Redesigning a nanobody against mycoredoxin 1

A tryptophan in a loop, immediately before a cysteine, is the most distinctive residue of the site studied here on mycoredoxin 1 from Actinomycetes. The binder was a 121-residue nanobody. All structures and outcomes below were computed from models of the interface, and none was measured.

Target: MSNEQHVTIYAADWCPFCQRLRKALDRTETPYALVDVEADEQASEWVKSVNNGDRIVPTVKYSDGTTATNPAASEVRRKLEELQG

Starting nanobody: QVQLVESGGRLVQTGGSLRLSCAASGDTLRIINMGWFRQAPGKEREFVAAIEWFGGTTYYADSVAGRFTISRDNAKNTVALQMNSLKPEDTAIYYCAAMLLLGNAASYLYWGQGTQVTVSS

Computed backbone of the complex, before any changes:
Amino acid sequence: MSNEQHVTIYAADWCPFCQRLRKALDRTETPYALVDVEADEQASEWVKSVNNGDRIVPTVKYSDGTTATNPAASEVRRKLEELQG
Amino acid sequence: QVQLVESGGRLVQTGGSLRLSCAASGDTLRIINMGWFRQAPGKEREFVAAIEWFGGTTYYADSVAGRFTISRDNAKNTVALQMNSLKPEDTAIYYCAAMLLLGNAASYLYWGQGTQVTVSS
Repeated sequence: MSNEQHVTIYAADWCPFCQRLRKALDRTETPYALVDVEADEQASEWVKSVNNGDRIVPTVKYSDGTTATNPAASEVRRKLEELQG
Repeated sequence: QVQLVESGGRLVQTGGSLRLSCAASGDTLRIINMGWFRQAPGKEREFVAAIEWFGGTTYYADSVAGRFTISRDNAKNTVALQMNSLKPEDTAIYYCAAMLLLGNAASYLYWGQGTQVTVSS
């Protein structure tokens, strides 16, 4: 089995919107990787780079290189289905 | 934009107490959480404490629970961290952090420049 990592959530543990997105994806067993921007300076800078200089969480990066700022869980699921074929 | 200014860091002896303060200015009406993180030399930044700006609910890292108390003053846009029973392990740069609401759904994260706390044995 290959590791099919399509969704990476850049988040902060104390962020209620990040918690809400993660809980919604967990309920549907939607796979994602998690990066804590409070603990990872490179990840924090990347988040700023895709949000016009603002550190906005949650920010999602997809395996095709596209991003979404604070997407709904349904949006993430649709994008994942596209990426899986 | 929000600017955060920490104050109160200094040298204290083990077992001592210290109060840190953080003042927020700028777009403060959008603040939804404030908190404290710390970074010791050679380590990653770690969560210390946070408080919800309107509900007042507090959160603490296990390593500081029972010793540290976070409080807020919404009228002055300040948050404070009362640190008691200090240990050498608490030595770090302490950063104030704020989380601002974007629209109804997303959060901006802001950090101060930090204040040094040193606990001598």

Numbering runs sequentially along each chain, without antibody conventions. Initially the target's tryptophan, Trp14, lay against binder residues from the framework and all three hypervariable loops, CDR1, CDR2 and CDR3. CDR3 also reached the target's helical Phe17, its loop from Asp54 to Val57, and its Asn70. Each round altered the incumbent, the best design so far, and was judged against it.

Round 1. Aspartate in place of Asn33 in CDR1, with lysine in place of Ser107 in CDR3, was predicted to weaken binding. Asn33 had packed against the target's Trp14 and hydrogen-bonded to its backbone, while Ser107 had shared a backbone hydrogen bond with the target's Val57. The variant could not be placed reliably. Either new charge may have been awkward to bury.

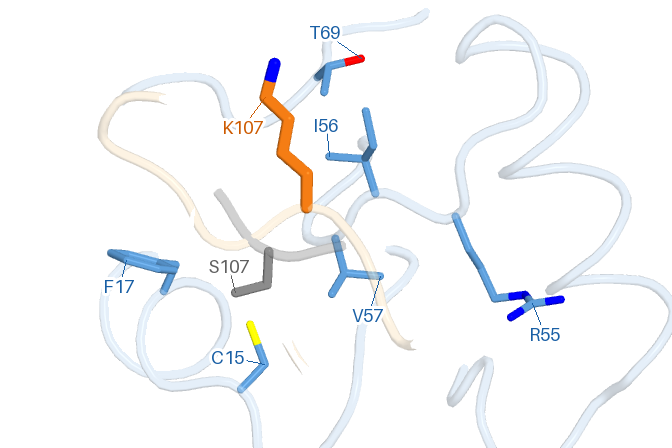
Lysine (orange) in place of Ser107 (gray), overlaid on the earlier pose, near target residues (blue) including Phe17, Ile56 and Val57. Each close-up shows one of several predicted models, with close polar atoms joined by dashes; the discussion ignores those that don't recur across predictions.

Round 2. With phenylalanine in place of Ala50 in CDR2, the nanobody was predicted to bind worse. Alanine's methyl group had rested against the target's Trp14, and no dependable binding arrangement emerged with the ring. Aromatic side chains often stack well, but this spot probably lacked room.

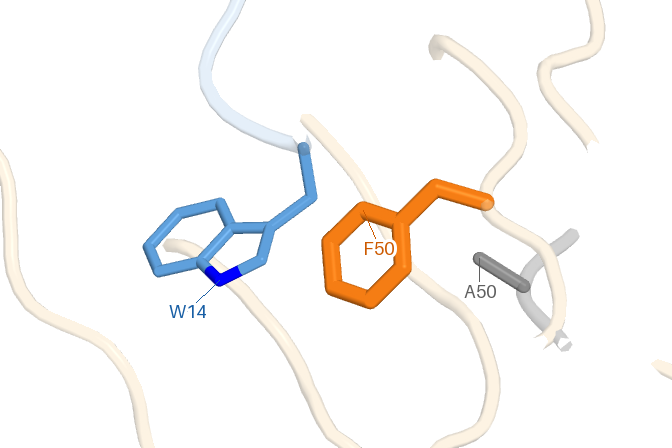
Phenylalanine in place of Ala50, beside the target's Trp14.

Round 3. Leucine in place of Met99 in CDR3 left predicted binding essentially unchanged, and the incumbent stayed. Both side chains packed against the target's Trp14 and Cys15, consistent with their similar size and nonpolar character. The binder's Leu109 gained contact with the target's Glu38 but stopped packing against Arg55 and Val57.

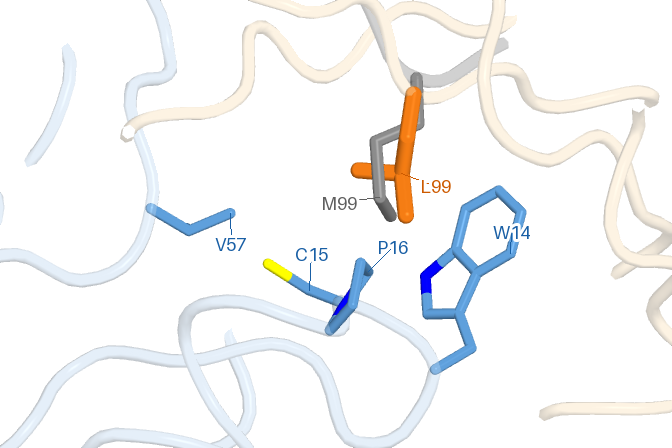
Leucine in place of Met99, with the target's Trp14, Cys15, Pro16 and Val57.

Round 4. Threonine in place of Ser107 and tryptophan in place of Tyr108 were together predicted to destabilize the complex. Beside Ser107's bond to the target's Val57, Tyr108 had covered the target's Asp54 and Ile56. The variant's position was uncertain. Both replacements added bulk, so either could have crowded CDR3 against that loop.

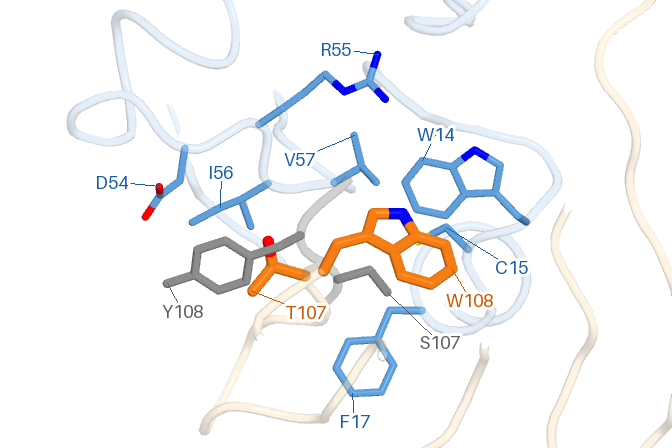
Threonine and tryptophan in place of Ser107 and Tyr108, near the target's Asp54 to Val57.

Round 5. Glycine in place of Ala105 and alanine in place of Ser107, both in CDR3, were predicted to boost binding, and the pair was kept. Ala107 preserved the backbone bond to the target's Val57 and added packing against Phe17, whose ring plausibly suited a methyl group better than a hydroxyl. Gly105 only grazed the target's Phe17, Arg20 and Asn70, where Ala105 had hydrogen-bonded to Asn70 through its backbone. The binder's Asn33 also lost its hydrogen bond. Neither replacement could be credited alone.

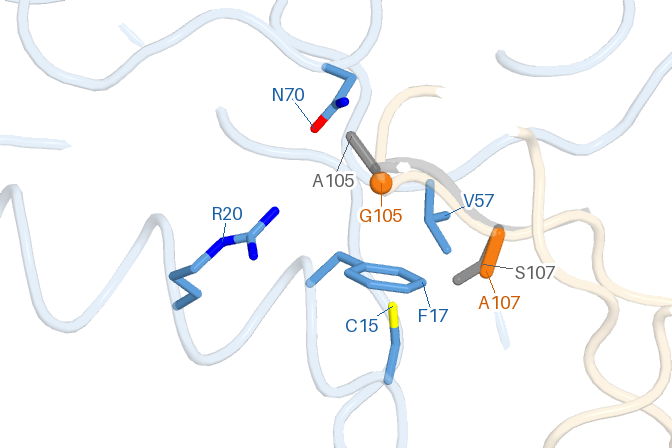
Glycine and alanine in place of Ala105 and Ser107, with the target's Phe17, Arg20, Val57 and Asn70.

Round 6. Valine in place of Met99, alongside glutamine in place of Tyr108, was predicted to diminish binding sharply. The old residues had packed against the target's Trp14 and Cys15, and its Asp54 and Ile56, respectively. No credible complex emerged. Valine may have lacked the reach of methionine or leucine, though glutamine could also have been responsible.

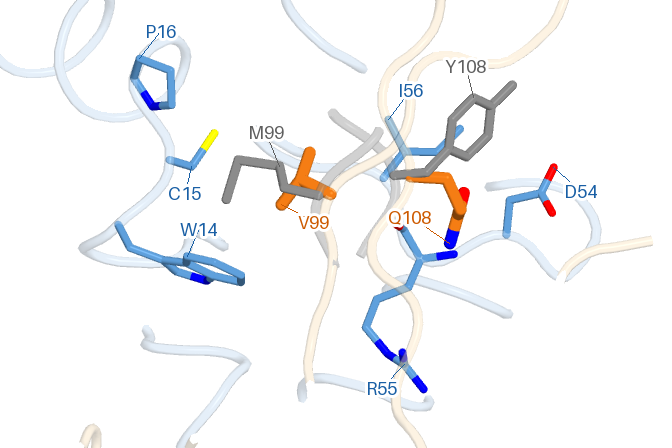
Valine and glutamine in place of Met99 and Tyr108, overlaid on the earlier pose, near the target's Trp14, Cys15, Asp54 and Ile56.

Round 7. Tyrosine in place of Leu102 in CDR3 was predicted to strengthen binding and joined the incumbent. Both residues packed against the target's Ile56, so no new partner explained the gain. The broader ring perhaps covered that hydrophobic side chain more fully.

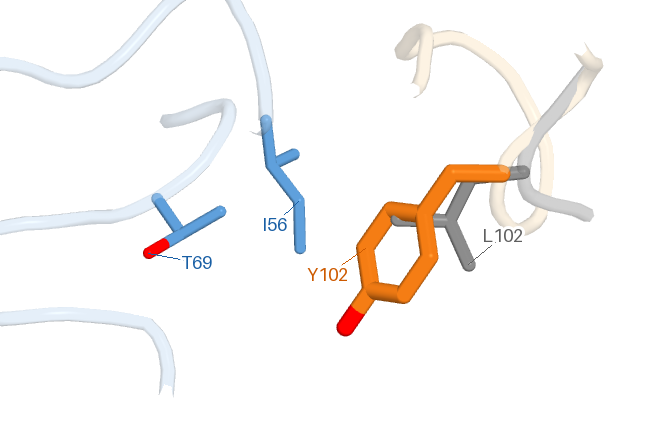
Tyrosine in place of Leu102, with the target's Ile56 and Thr69.

Round 8. Given tryptophan in place of Ala107, the nanobody was predicted to bind far worse. Alanine had fitted against the target's Phe17 while its backbone bonded to Val57, and the variant had no convincing placement. Backbone pairing holds chains close together, probably leaving too little space for so large a side chain.

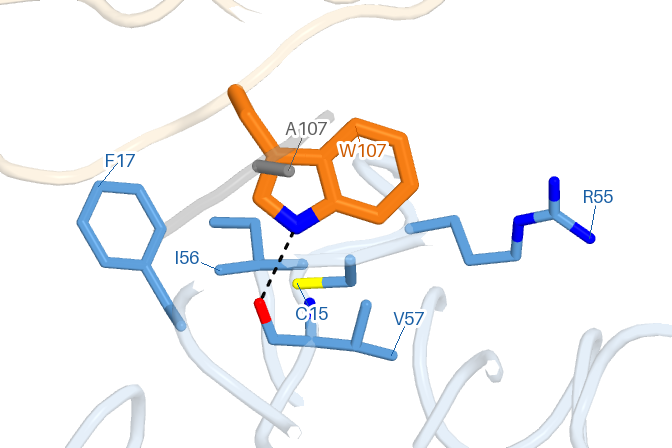
Tryptophan in place of Ala107, among the target's Cys15, Phe17, Ile56 and Val57.

Round 9. Threonine in place of Ile32 in CDR1, with arginine in place of Tyr110 in CDR3, was predicted to destabilize the complex severely. Ile32 had packed against the target's Phe17, and Tyr110 had brushed its Arg55. The model could not position the variant with confidence. Lost hydrophobic cover and repulsion between arginines were both plausible causes.

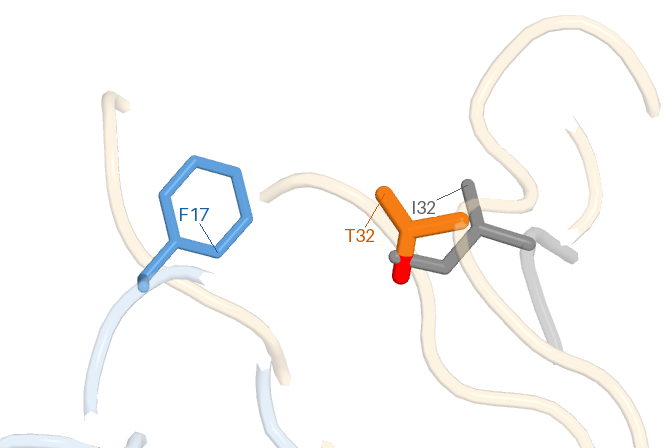
Threonine in place of Ile32, beside the target's Phe17.

Round 10. Alanine in place of Tyr108 was predicted to stabilize the complex and was carried forward. Tyrosine had packed against the target's Asp54 and Ile56, whereas alanine made only glancing contact with Arg55 and Ile56. The contacts alone did not explain this, although removing the ring may have eased crowding.

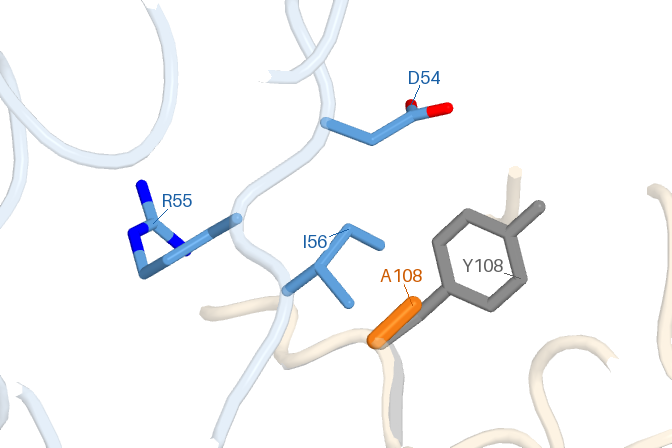
Alanine in place of Tyr108, with the target's Asp54, Arg55 and Ile56.

Round 11. Serine in place of Ala50 in CDR2 and aspartate in place of Asn104 in CDR3 were predicted to boost binding, and both entered the incumbent. Serine, still small, packed against the target's Trp14 as alanine had. Neither residue at position 104 touched the target consistently, so the source of the gain remained unclear.

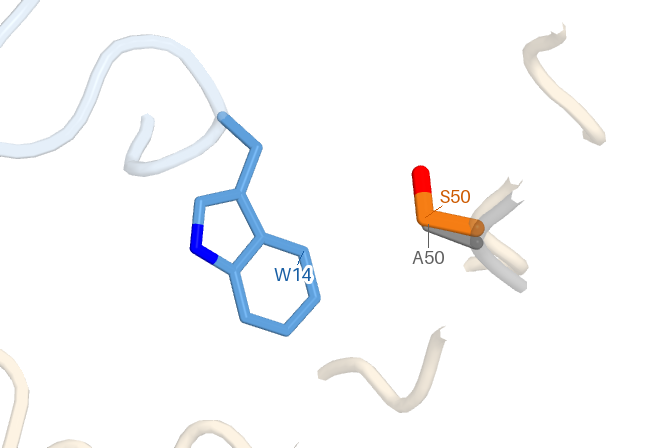
Serine in place of Ala50, beside the target's Trp14.

Round 12. Tryptophan in place of Gly35 in CDR1, plus aspartate in place of Ala106 in CDR3, was predicted to weaken binding greatly. Gly35 had lain at the edge of contact with the target's Trp14, and Ala106 had rested against its Asn70. No trustworthy arrangement was found. The new ring may have occupied space Trp14 needed, or the charge may have fitted poorly beside Asn70.

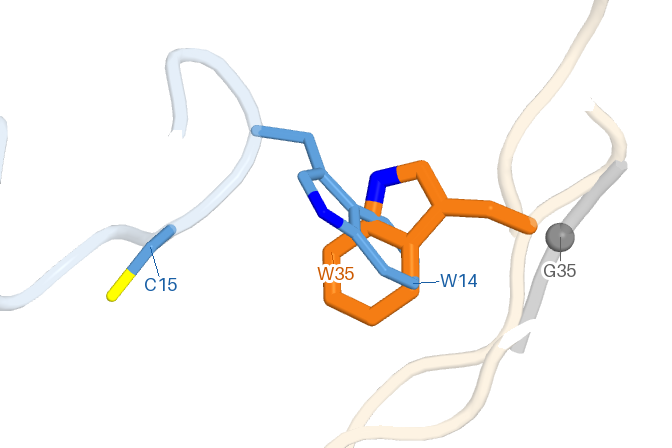
Tryptophan in place of Gly35, overlaid on the earlier pose, near the target's Trp14 and Cys15.

Round 13. With leucine in place of Tyr102 and aspartate in place of Gly105, the nanobody was predicted to bind worse. Leucine still met the target's Ile56. Asp105 kept a backbone hydrogen bond to the target's Asn70, which Gly105 was by then making, packed against Phe17 and Arg20, and formed a salt bridge with Arg20. These additions apparently did not offset undoing round 7, though aspartate's own effect was not isolated.

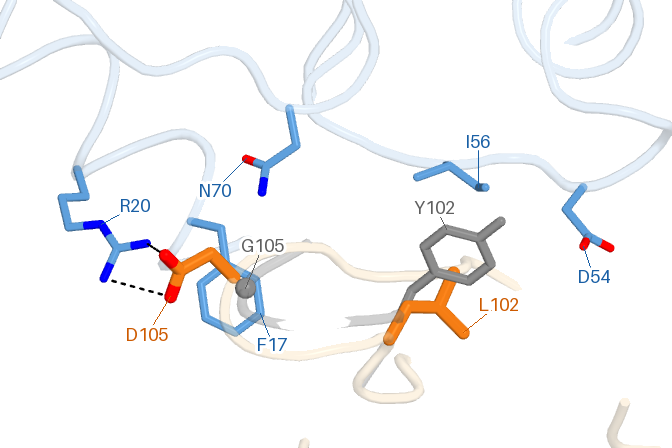
Leucine and aspartate in place of Tyr102 and Gly105, with the target's Phe17, Arg20, Ile56 and Asn70.

Round 14. Proline in place of Gly35 was predicted to diminish binding markedly. Where glycine had only skimmed the target's Trp14, proline packed against it, as did the binder's Leu109, and the binder's Tyr110 gained a hydrogen bond to the target's Asp54. However, the binder's Phe37, Glu44 and Ser50 lost the target's Glu38, Ala39 and Trp14, respectively. The rigid ring probably shifted the target away from the framework.

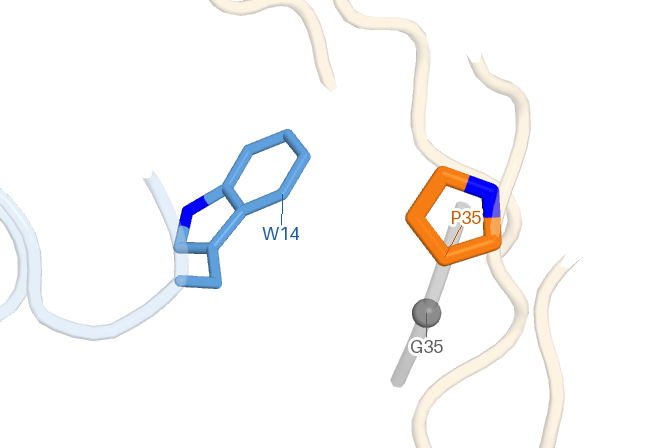
Proline in place of Gly35, beside the target's Trp14.

Round 15. Alanine in place of Ser50 and tyrosine in place of Ala108, both starting residues, were predicted to destabilize the complex substantially. Ala50 still met the target's Trp14, which the binder's Leu109 now also reached. Tyr108 returned to the target's Asp54 and Ile56, while the binder's Tyr102 lost Ile56. The two tyrosines may have competed for that surface, consistent with round 10, though position 50 could have contributed.

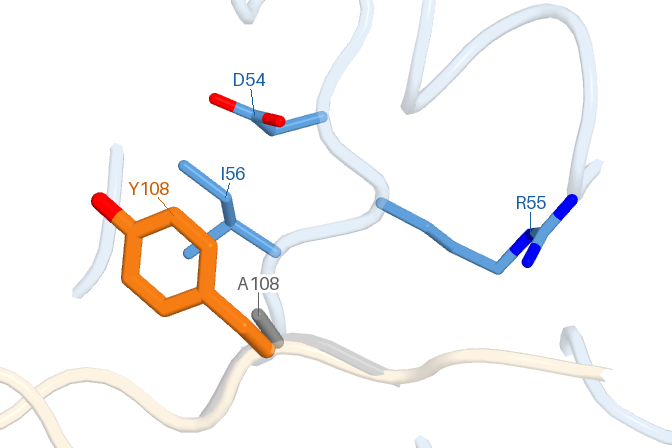
Tyrosine in place of Ala108, with the target's Asp54, Arg55 and Ile56.

Round 16. Leucine in place of Tyr102, with phenylalanine in place of Tyr110, was predicted to weaken binding. Leucine retained the target's Ile56, while Phe110 brushed only Arg55, without tyrosine's light touch on Asp54. The backbone bond to the target's Asn70 passed from the binder's Gly105 to Asp104, and framework Arg45 and Trp111 gained the target's Glu38 and Val37, respectively. Given round 7, losing Tyr102 was the likelier cause.

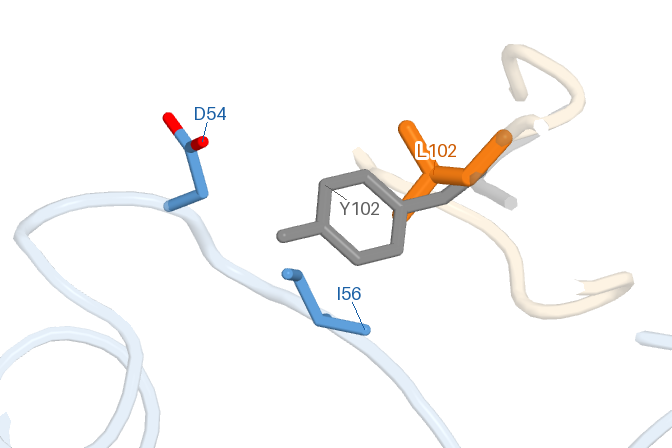
Leucine in place of Tyr102, with the target's Asp54 and Ile56.

The best design overall came from round 11. It carried Ser50, Tyr102, Asp104, Gly105, Ala107 and Ala108, had a confidently modelled interface, and was predicted to bind far better than the starting nanobody.

Final nanobody: QVQLVESGGRLVQTGGSLRLSCAASGDTLRIINMGWFRQAPGKEREFVASIEWFGGTTYYADSVAGRFTISRDNAKNTVALQMNSLKPEDTAIYYCAAMLLYGDGAAALYWGQGTQVTVSS

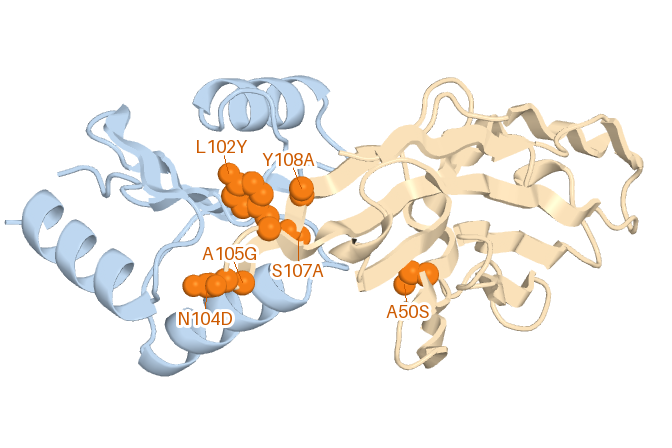
The final complex, with the target pale blue, the binder pale orange and side chains differing from the start as orange spheres.

The predictions favored a close enclosure for the target's Trp14, built from the binder's Asn33, Phe37, Ala97, a small residue at 50, and methionine or leucine at 99, with glycine kept at 35. The target's Phe17 was covered by the binder's nonpolar Ile32, Leu101 and Ala107, and its Ile56 was best served by tyrosine at 102 with alanine at 108. Backbone hydrogen bonds tied the binder's Gly105, Ala107 and Leu109 to the target's Asn70, Val57 and Arg55, while framework Phe37 and Trp111 held the target's Glu38. The predictions argued against large rings at binder positions 50, 107 and 108 and proline at 35. They favored a snug, uncrowded fit over added bulk.